User: The target is a NUDIX hydrolase from Streptomyces.

Target sequence: MTDALLTPRQTWVHLLVWCPADTSNPRAEDQLWPRVLQVARGGEAGPPGVVLRPGESVQHAAERVAGALGLTLPPPPLRLLAVDQQPAEPGSLEQLGLVLDGGRLAADALPSCDCEGAHELVWTPVGELGRVALVHALRTLLLDVRPAVLWQGLPAARGSGQGAGGAR

Starting minibinder: SEEVLELLRREIEEILEHFPGLSDEEVEEIFEFAEERLKKALEKISKSISGGSGESEKEIENKVFRQINKVVFEVIDILKKKKKR

Predicted structure:
Amino acid sequence: MTDALLTPRQTWVHLLVWCPADTSNPRAEDQLWPRVLQVARGGEAGPPGVVLRPGESVQHAAERVAGALGLTLPPPPLRLLAVDQQPAEPGSLEQLGLVLDGGRLAADALPSCDCEGAHELVWTPVGELGRVALVHALRTLLLDVRPAVLWQGLPAARGSGQGAGGAR
Amino acid sequence: SEEVLELLRREIEEILEHFPGLSDEEVEEIFEFAEERLKKALEKISKSISGGSGESEKEIENKVFRQINKVVFEVIDILKKKKKR
Repeated sequence: MTDALLTPRQTWVHLLVWCPADTSNPRAEDQLWPRVLQVARGGEAGPPGVVLRPGESVQHAAERVAGALGLTLPPPPLRLLAVDQQPAEPGSLEQLGLVLDGGRLAADALPSCDCEGAHELVWTPVGELGRVALVHALRTLLLDVRPAVLWQGLPAARGSGQGAGGAR
Repeated sequence: SEEVLELLRREIEEILEHFPGLSDEEVEEIFEFAEERLKKALEKISKSISGGSGESEKEIENKVFRQINKVVFEVIDILKKKKKR
């Protein structure tokens, strides 16, 4: 009866959807920065995304996110911008987040969505983002570099097993 | 603090790998700009804590990362402008 609990890992497919800075009004400080699209719910915000279904391709999951938001994706194949690993915690599953290029929008093109459970779409300036994968995804895009590989929202710069509890 | 500044230095070093044509003087200017900007921002955060804001440790961490992100994106903007000529 000491069967190991095989907790399924959730794979999330997220989209980076962004708009460029607008410096035409220097008093609008939040517009002086690039902004990213987030889904806000109950005082918390996060990237648009869905859980990858069994047997579903990453491309198809990205299309589900875009469809729910009324967005048109860039032509396939979509560019991977970041991978973020979030270890399991009490009350949450281990998560693997894939952040794909969802495209650039004008700021006044705020999508409306008919998403079950989604309450509000917001443009968040990058200066209001904390330790999150969307920051590095936008950096990947703007610098035109390899996808970021992240551990809890920061680059995994050193040693295997960091934060993983010394799996050997 | 010194840990936060070290994180910023690592982020800037990683970004600079993609701009190999910079002179030593230009690289020094980027680090000086970034560190001075972050030190000023951290000082403001420290004063807010002393003012009794009652913020949690997580909220303070988020404020610190927000400032790191601002500085990093300012550096990216500077570097992209230098590349244009």

Advisor: All structures and outcomes here are computed predictions, untested by experiment.

User: What does Glu61Gln/Glu74Val do to the binder?

Advisor: This mutant is predicted to bind more weakly. Neutral Gln61 loses the salt bridge to target Arg131, a plausible cost, while Val74 still lies against target Trp33.

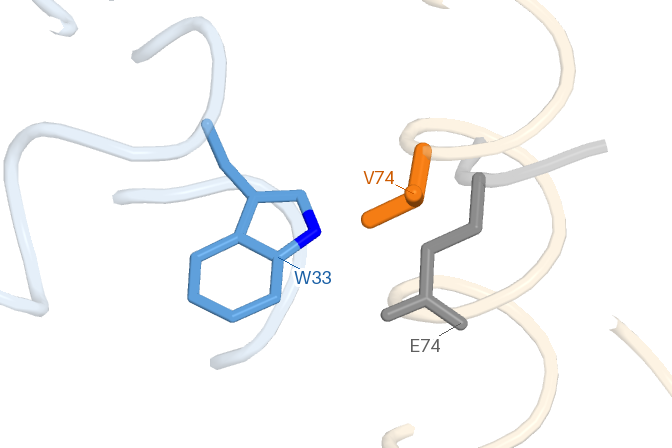
Glu74Val beside target Trp33, with the old side chain gray, the new one orange and target residues blue. Dashes in these pictures mark polar contacts in a single prediction; the text goes by what most predictions agree on, which may be fewer bonds.

User: And Arg10Glu/Asn69Leu?

Advisor: Predicted binding is much weaker, with no reliable placement of the binder. Binder Arg10 only grazes target Arg158, but Asn69 hydrogen-bonds to the backbone of target Leu129 and Gly130. Leucine's side chain cannot, making it the likelier cause.

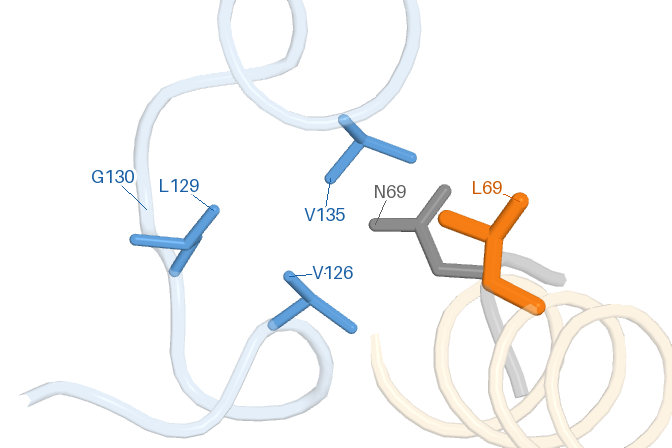
Asn69Leu with target Leu129, Gly130 and Val135.

User: What about Arg10Asp/Ile15Glu/Phe65Trp?

Advisor: It is expected to bind more weakly. Asp10 and Glu15 gain salt bridges to target Arg158 and Arg139, and Trp65 keeps phenylalanine's partners. However, binder Lys80 loses its hydrogen bond to target Leu142, and placing a charge against greasy target Leu143 may also cost something.

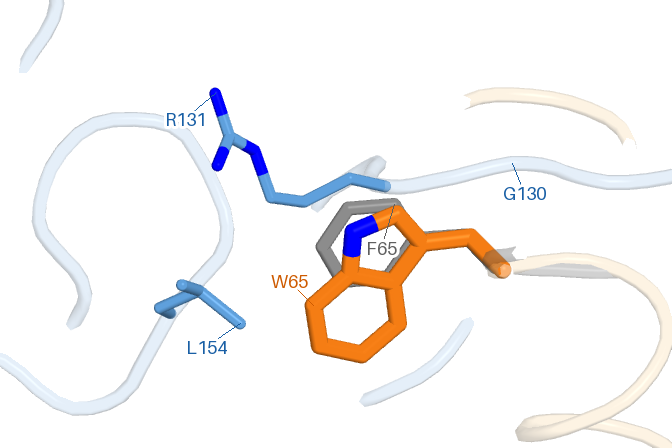
Phe65Trp with target Gly130, Arg131 and Leu154.

User: How does Phe19Tyr/Asn62Glu/Lys70Phe fare?

Advisor: The prediction is much weaker binding. Tyr19 and Phe70 keep their predecessors' contacts, while Glu62 loses a faint touch on target Gly130. The larger losses are indirect: binder Glu61 releases target Arg131, and binder Phe65 leaves target Gly130 and Leu154.

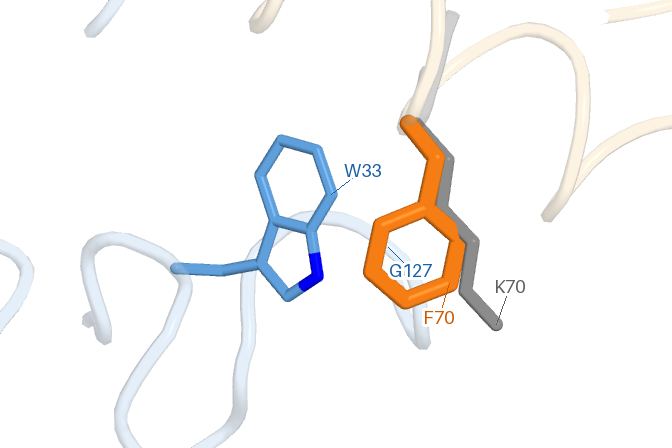
Lys70Phe with target Trp33 and Gly127.

User: And Ile15Leu/Phe65Tyr?

Advisor: This pair is predicted to bind more weakly. Tyr65 retains phenylalanine's contacts, but Leu15 only brushes target Leu143, where isoleucine sits snugly. Side-chain shape may matter here as well as greasiness.

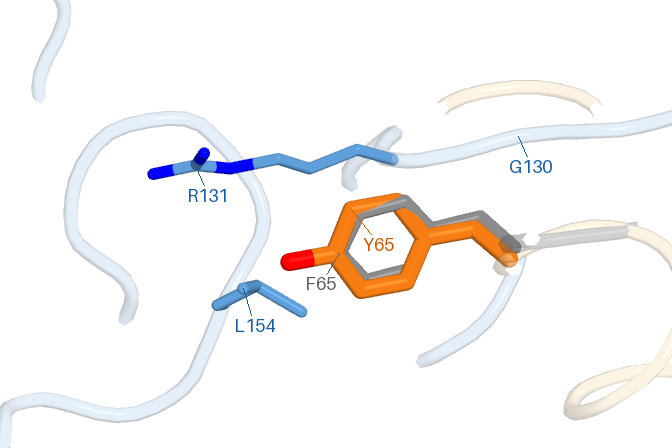
Phe65Tyr with target Gly130, Arg131 and Leu154.

User: What happens with Arg66Trp/Asn69Ile?

Advisor: Modelled binding is much weaker, and no dependable pose emerges. The pair removes side-chain hydrogen bonds from binder helix 3 to the backbone of target Glu128, Leu129 and Gly130, probably leaving that stretch without polar partners.

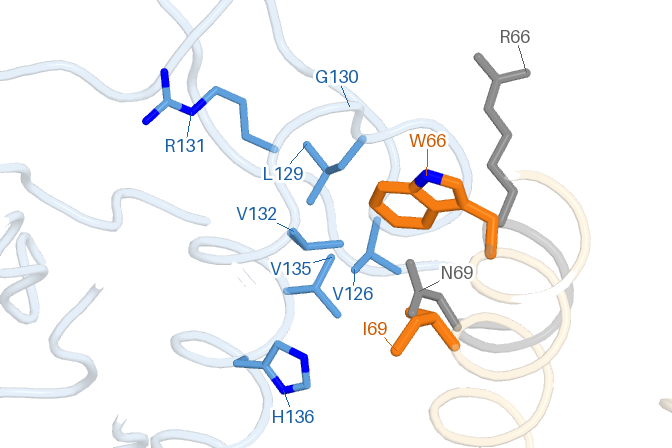
Arg66Trp/Asn69Ile with target Leu129, Gly130, Arg131 and Val135.

User: And Arg10Trp/Arg66Met?

Advisor: Predicted binding is about the same. Trp10 gains packing against target Arg158. Met66 still covers target Gly127 and Glu128 but loses arginine's hydrogen bond, so that bond seems dispensable, unless Trp10 compensates.

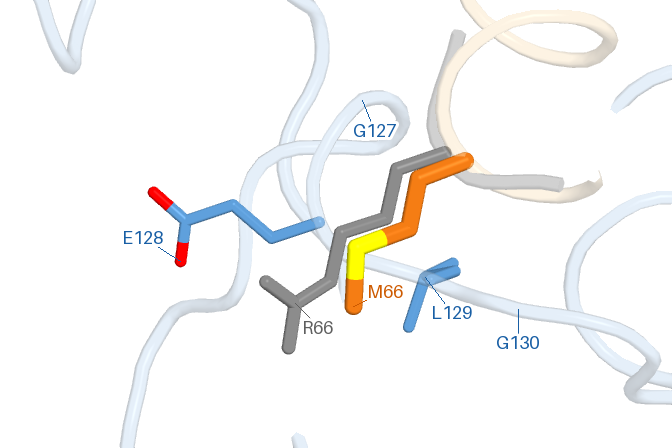
Arg66Met with target Gly127, Glu128, Leu129 and Gly130.

User: What does Val72Asp/Phe73Val do?

Advisor: It is predicted to bind much more weakly. Binder Phe73 fills a pocket lined by target Trp33, Val126, Leu138, Arg139 and Leu142, and the smaller valine loses the last three. Asp72 hardly reaches target Arg139, despite their opposite charges.

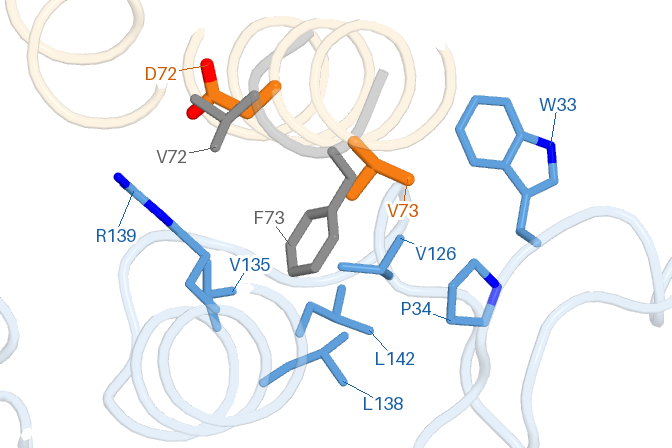
Val72Asp/Phe73Val with target Trp33, Val126, Leu138, Arg139 and Leu142.

User: How about Lys70Ser/Ile76Leu/Lys80Leu?

Advisor: Expected binding hardly changes. Ser70 loosens contact with target Trp33 and Gly127, and Leu80 loses the hydrogen bond to target Leu142. Leu76 covers both target Leu142 and Leu143, perhaps offsetting this. The starting sequence remains the best design so far.

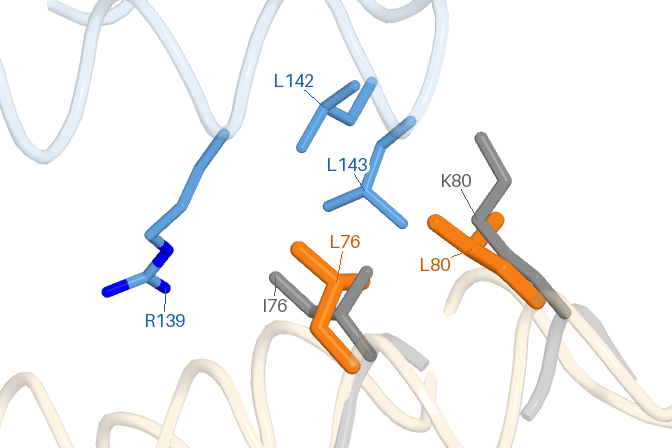
Ile76Leu/Lys80Leu with target Arg139, Leu142 and Leu143.

User: And His18Val/Glu74Asp?

Advisor: This mutant is predicted to bind more tightly and becomes the best design so far. The shorter Asp74 adds a hydrogen bond to target Trp33, while Val18 touches target Val145 less than histidine does. Binder Phe73 also gains target Val135, as it does in some weaker mutants. The new bond is a plausible cause, though neither substitution is tested alone.

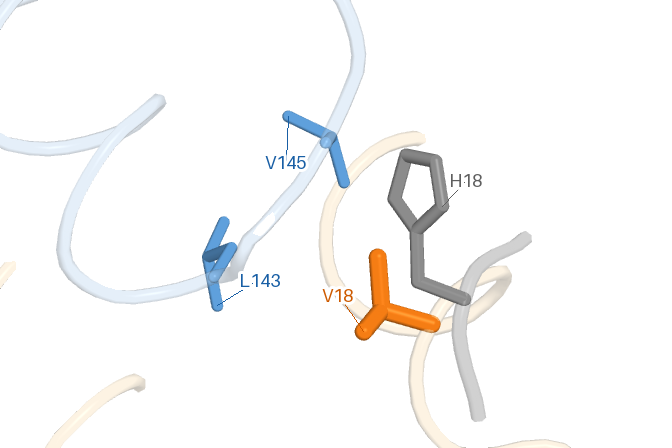
His18Val with target Leu143 and Val145.

User: On that new background, what does Phe19Met/Asn69Gly do?

Advisor: Predicted binding is much weaker, without a trustworthy pose. Glycine removes the side chain that bonds to target Leu129 and Gly130 and may destabilize the helix. Methionine also replaces the ring resting on target Leu143.

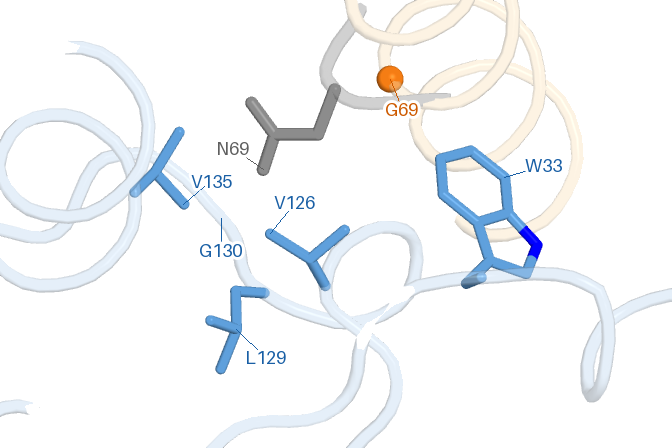
Asn69Gly with target Leu129, Gly130 and Val135.

User: And Phe19Lys/Asn69Leu?

Advisor: It too is expected to bind much more weakly, with no reliable pose. Lysine may suit target Leu143 poorly, but the common thread is binder Asn69: every mutant replacing it loses the pose, whatever substitution accompanies it.

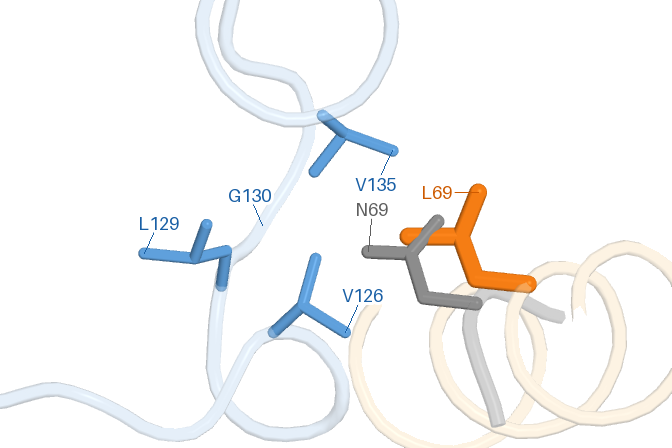
Asn69Leu with target Val126, Leu129, Gly130 and Val135.

User: What about Leu7Tyr/Val64Ile/Lys70Arg?

Advisor: The prediction is tighter binding, so all three carry forward into the best design so far. Tyr7 reaches target Leu154 and Pro155, where leucine makes no lasting contact. Arg70 keeps lysine's packing and adds hydrogen bonds involving backbone atoms, to target Trp33 and Gly127. Position 64 stays off the interface. Either set of new contacts could explain the gain.

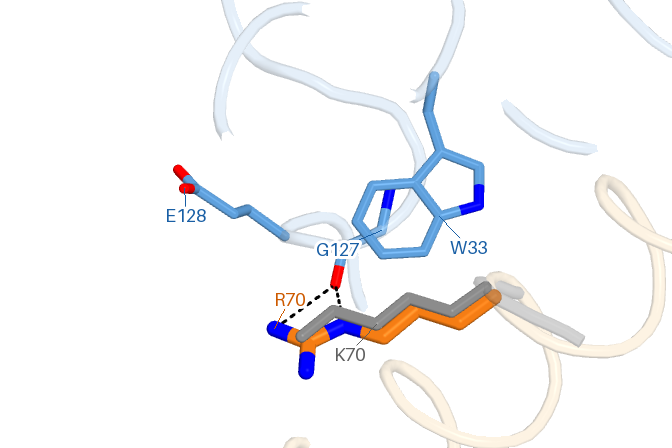
Lys70Arg with target Trp33, Gly127 and Glu128.

User: How does Glu61Leu/Phe73Tyr/Ile76His compare with that?

Advisor: It is predicted to bind much more weakly. Tyr73 shifts toward target Trp33 and Pro34, leaving Val135, Leu138, Arg139 and Leu142, perhaps because its hydroxyl suits the greasy pocket poorly. His76 still meets target Leu143, but Leu61 loses the salt bridge to target Arg131, and binder Lys80 loses its hydrogen bond.

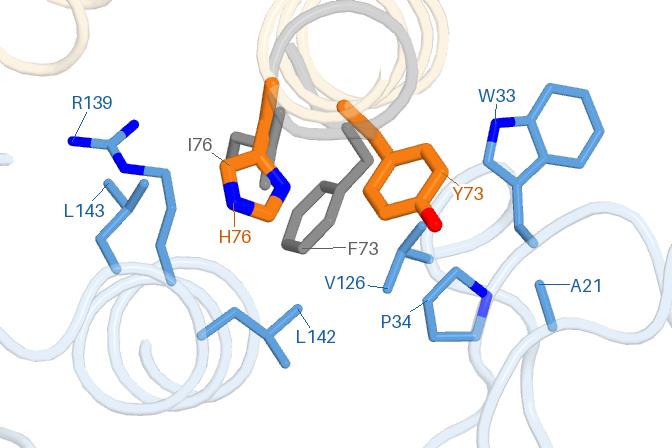
Phe73Tyr/Ile76His with target Trp33, Pro34, Val126, Leu142 and Leu143.

User: And Glu28Arg/Lys58Asp?

Advisor: Computed binding is essentially unchanged. Neither position, in binder helices 2 and 3, steadily touches the target before or after, which probably explains why both charge reversals are tolerated.

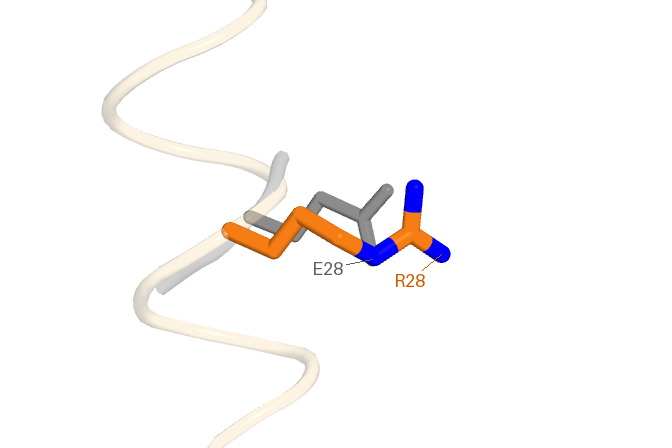
Glu28Arg, with no target residue close enough to draw.

User: What does Glu3Ala/Glu61Ile/Asn62Asp do?

Advisor: It is predicted to bind about as tightly. Ile61 trades its salt bridge with target Arg131 for packing, and Asp62 takes over the bridge, suggesting that the acid can move along the helix. Position 3 makes no contact, and binder Tyr7 slips off target Leu154.

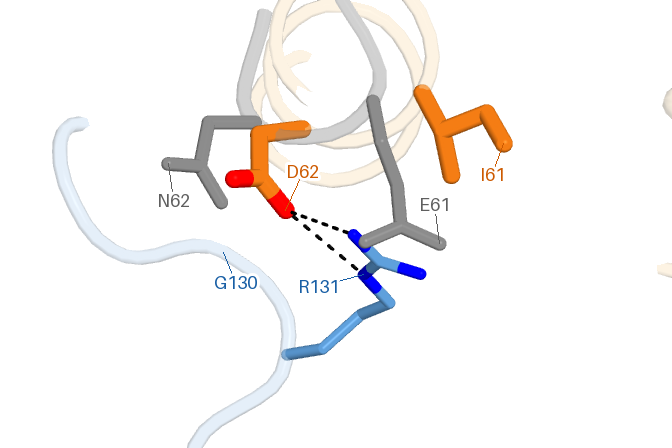
Glu61Ile/Asn62Asp with target Gly130 and Arg131.

User: And Lys58Asp/Asn62Asp?

Advisor: Predicted binding stays level. Position 58 remains out of contact. With binder Glu61 present, Asp62 only skims target Gly130 and Arg131, as asparagine does, so a second acid seems to add little.

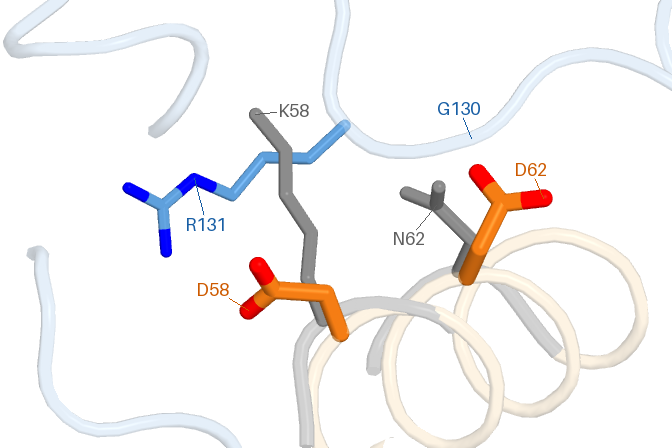
Lys58Asp/Asn62Asp with target Gly130 and Arg131.

User: What about Phe65Arg/Val72Ile/Phe73Met?

Advisor: Modelled binding is much weaker. Met73 keeps only target Val126 and Leu138, apparently filling the pocket less well than a ring, and Ile72 loosens from target Arg139. Arg65 loses target Leu154 and puts a positive charge beside target Arg131. The binder's Glu61 salt bridge and Asn69 bond to target Gly130 also disappear.

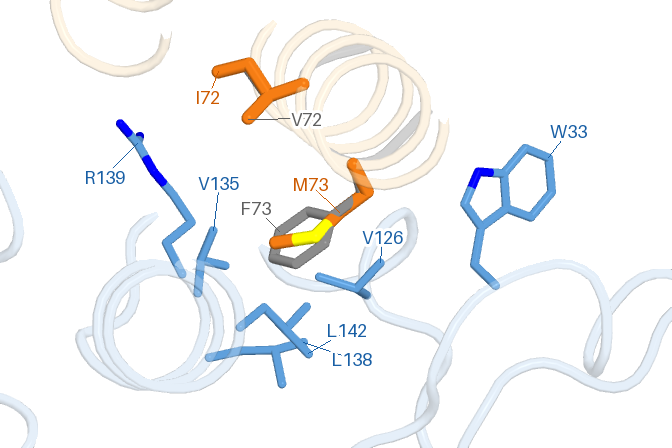
Val72Ile/Phe73Met with target Val126, Val135, Leu138, Arg139 and Leu142.

User: Which design is best overall, and what does this target want?

Advisor: The best, predicted to bind more tightly than the start and with a confidently modelled interface, carries Leu7Tyr/His18Val/Val64Ile/Lys70Arg/Glu74Asp.

Final sequence: SEEVLEYLRREIEEILEVFPGLSDEEVEEIFEFAEERLKKALEKISKSISGGSGESEKEIENKIFRQINRVVFDVIDILKKKKKR

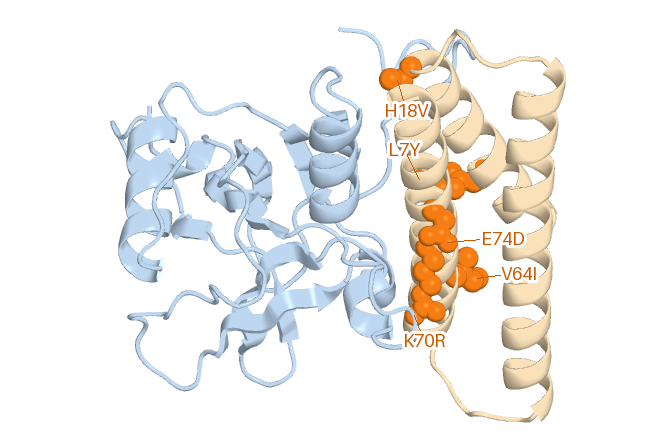
The final complex, with the target pale blue, the binder pale orange and changed side chains as orange spheres.

The predictions favor two anchors on binder helix 3: Asn69, bonding to the backbone of target Leu129 and Gly130, and Phe73, filling the pocket around target Val126, Val135, Leu138 and Leu142. Around these, they favor binder Phe65 against target Gly130, Arg131 and Leu154, and an acid at binder position 61 or 62 for target Arg131. Hydrophobic binder residues at 15, 19 and 76 cover target Leu143, while binder Glu11 and Glu14 pair with target Arg139 and Arg158.

The predicted gains come with binder Asp74 and Arg70 hydrogen-bonding around target Trp33, and binder Tyr7 lying on target Leu154 and Pro155. Since substitutions always come in groups, individual credit remains an inference.

The predictions argue against leucine, isoleucine or glycine at binder position 69, against valine, methionine or tyrosine at 73, and against leaving target Arg131 without an acidic partner. Changing charges away from the interface appears to gain nothing.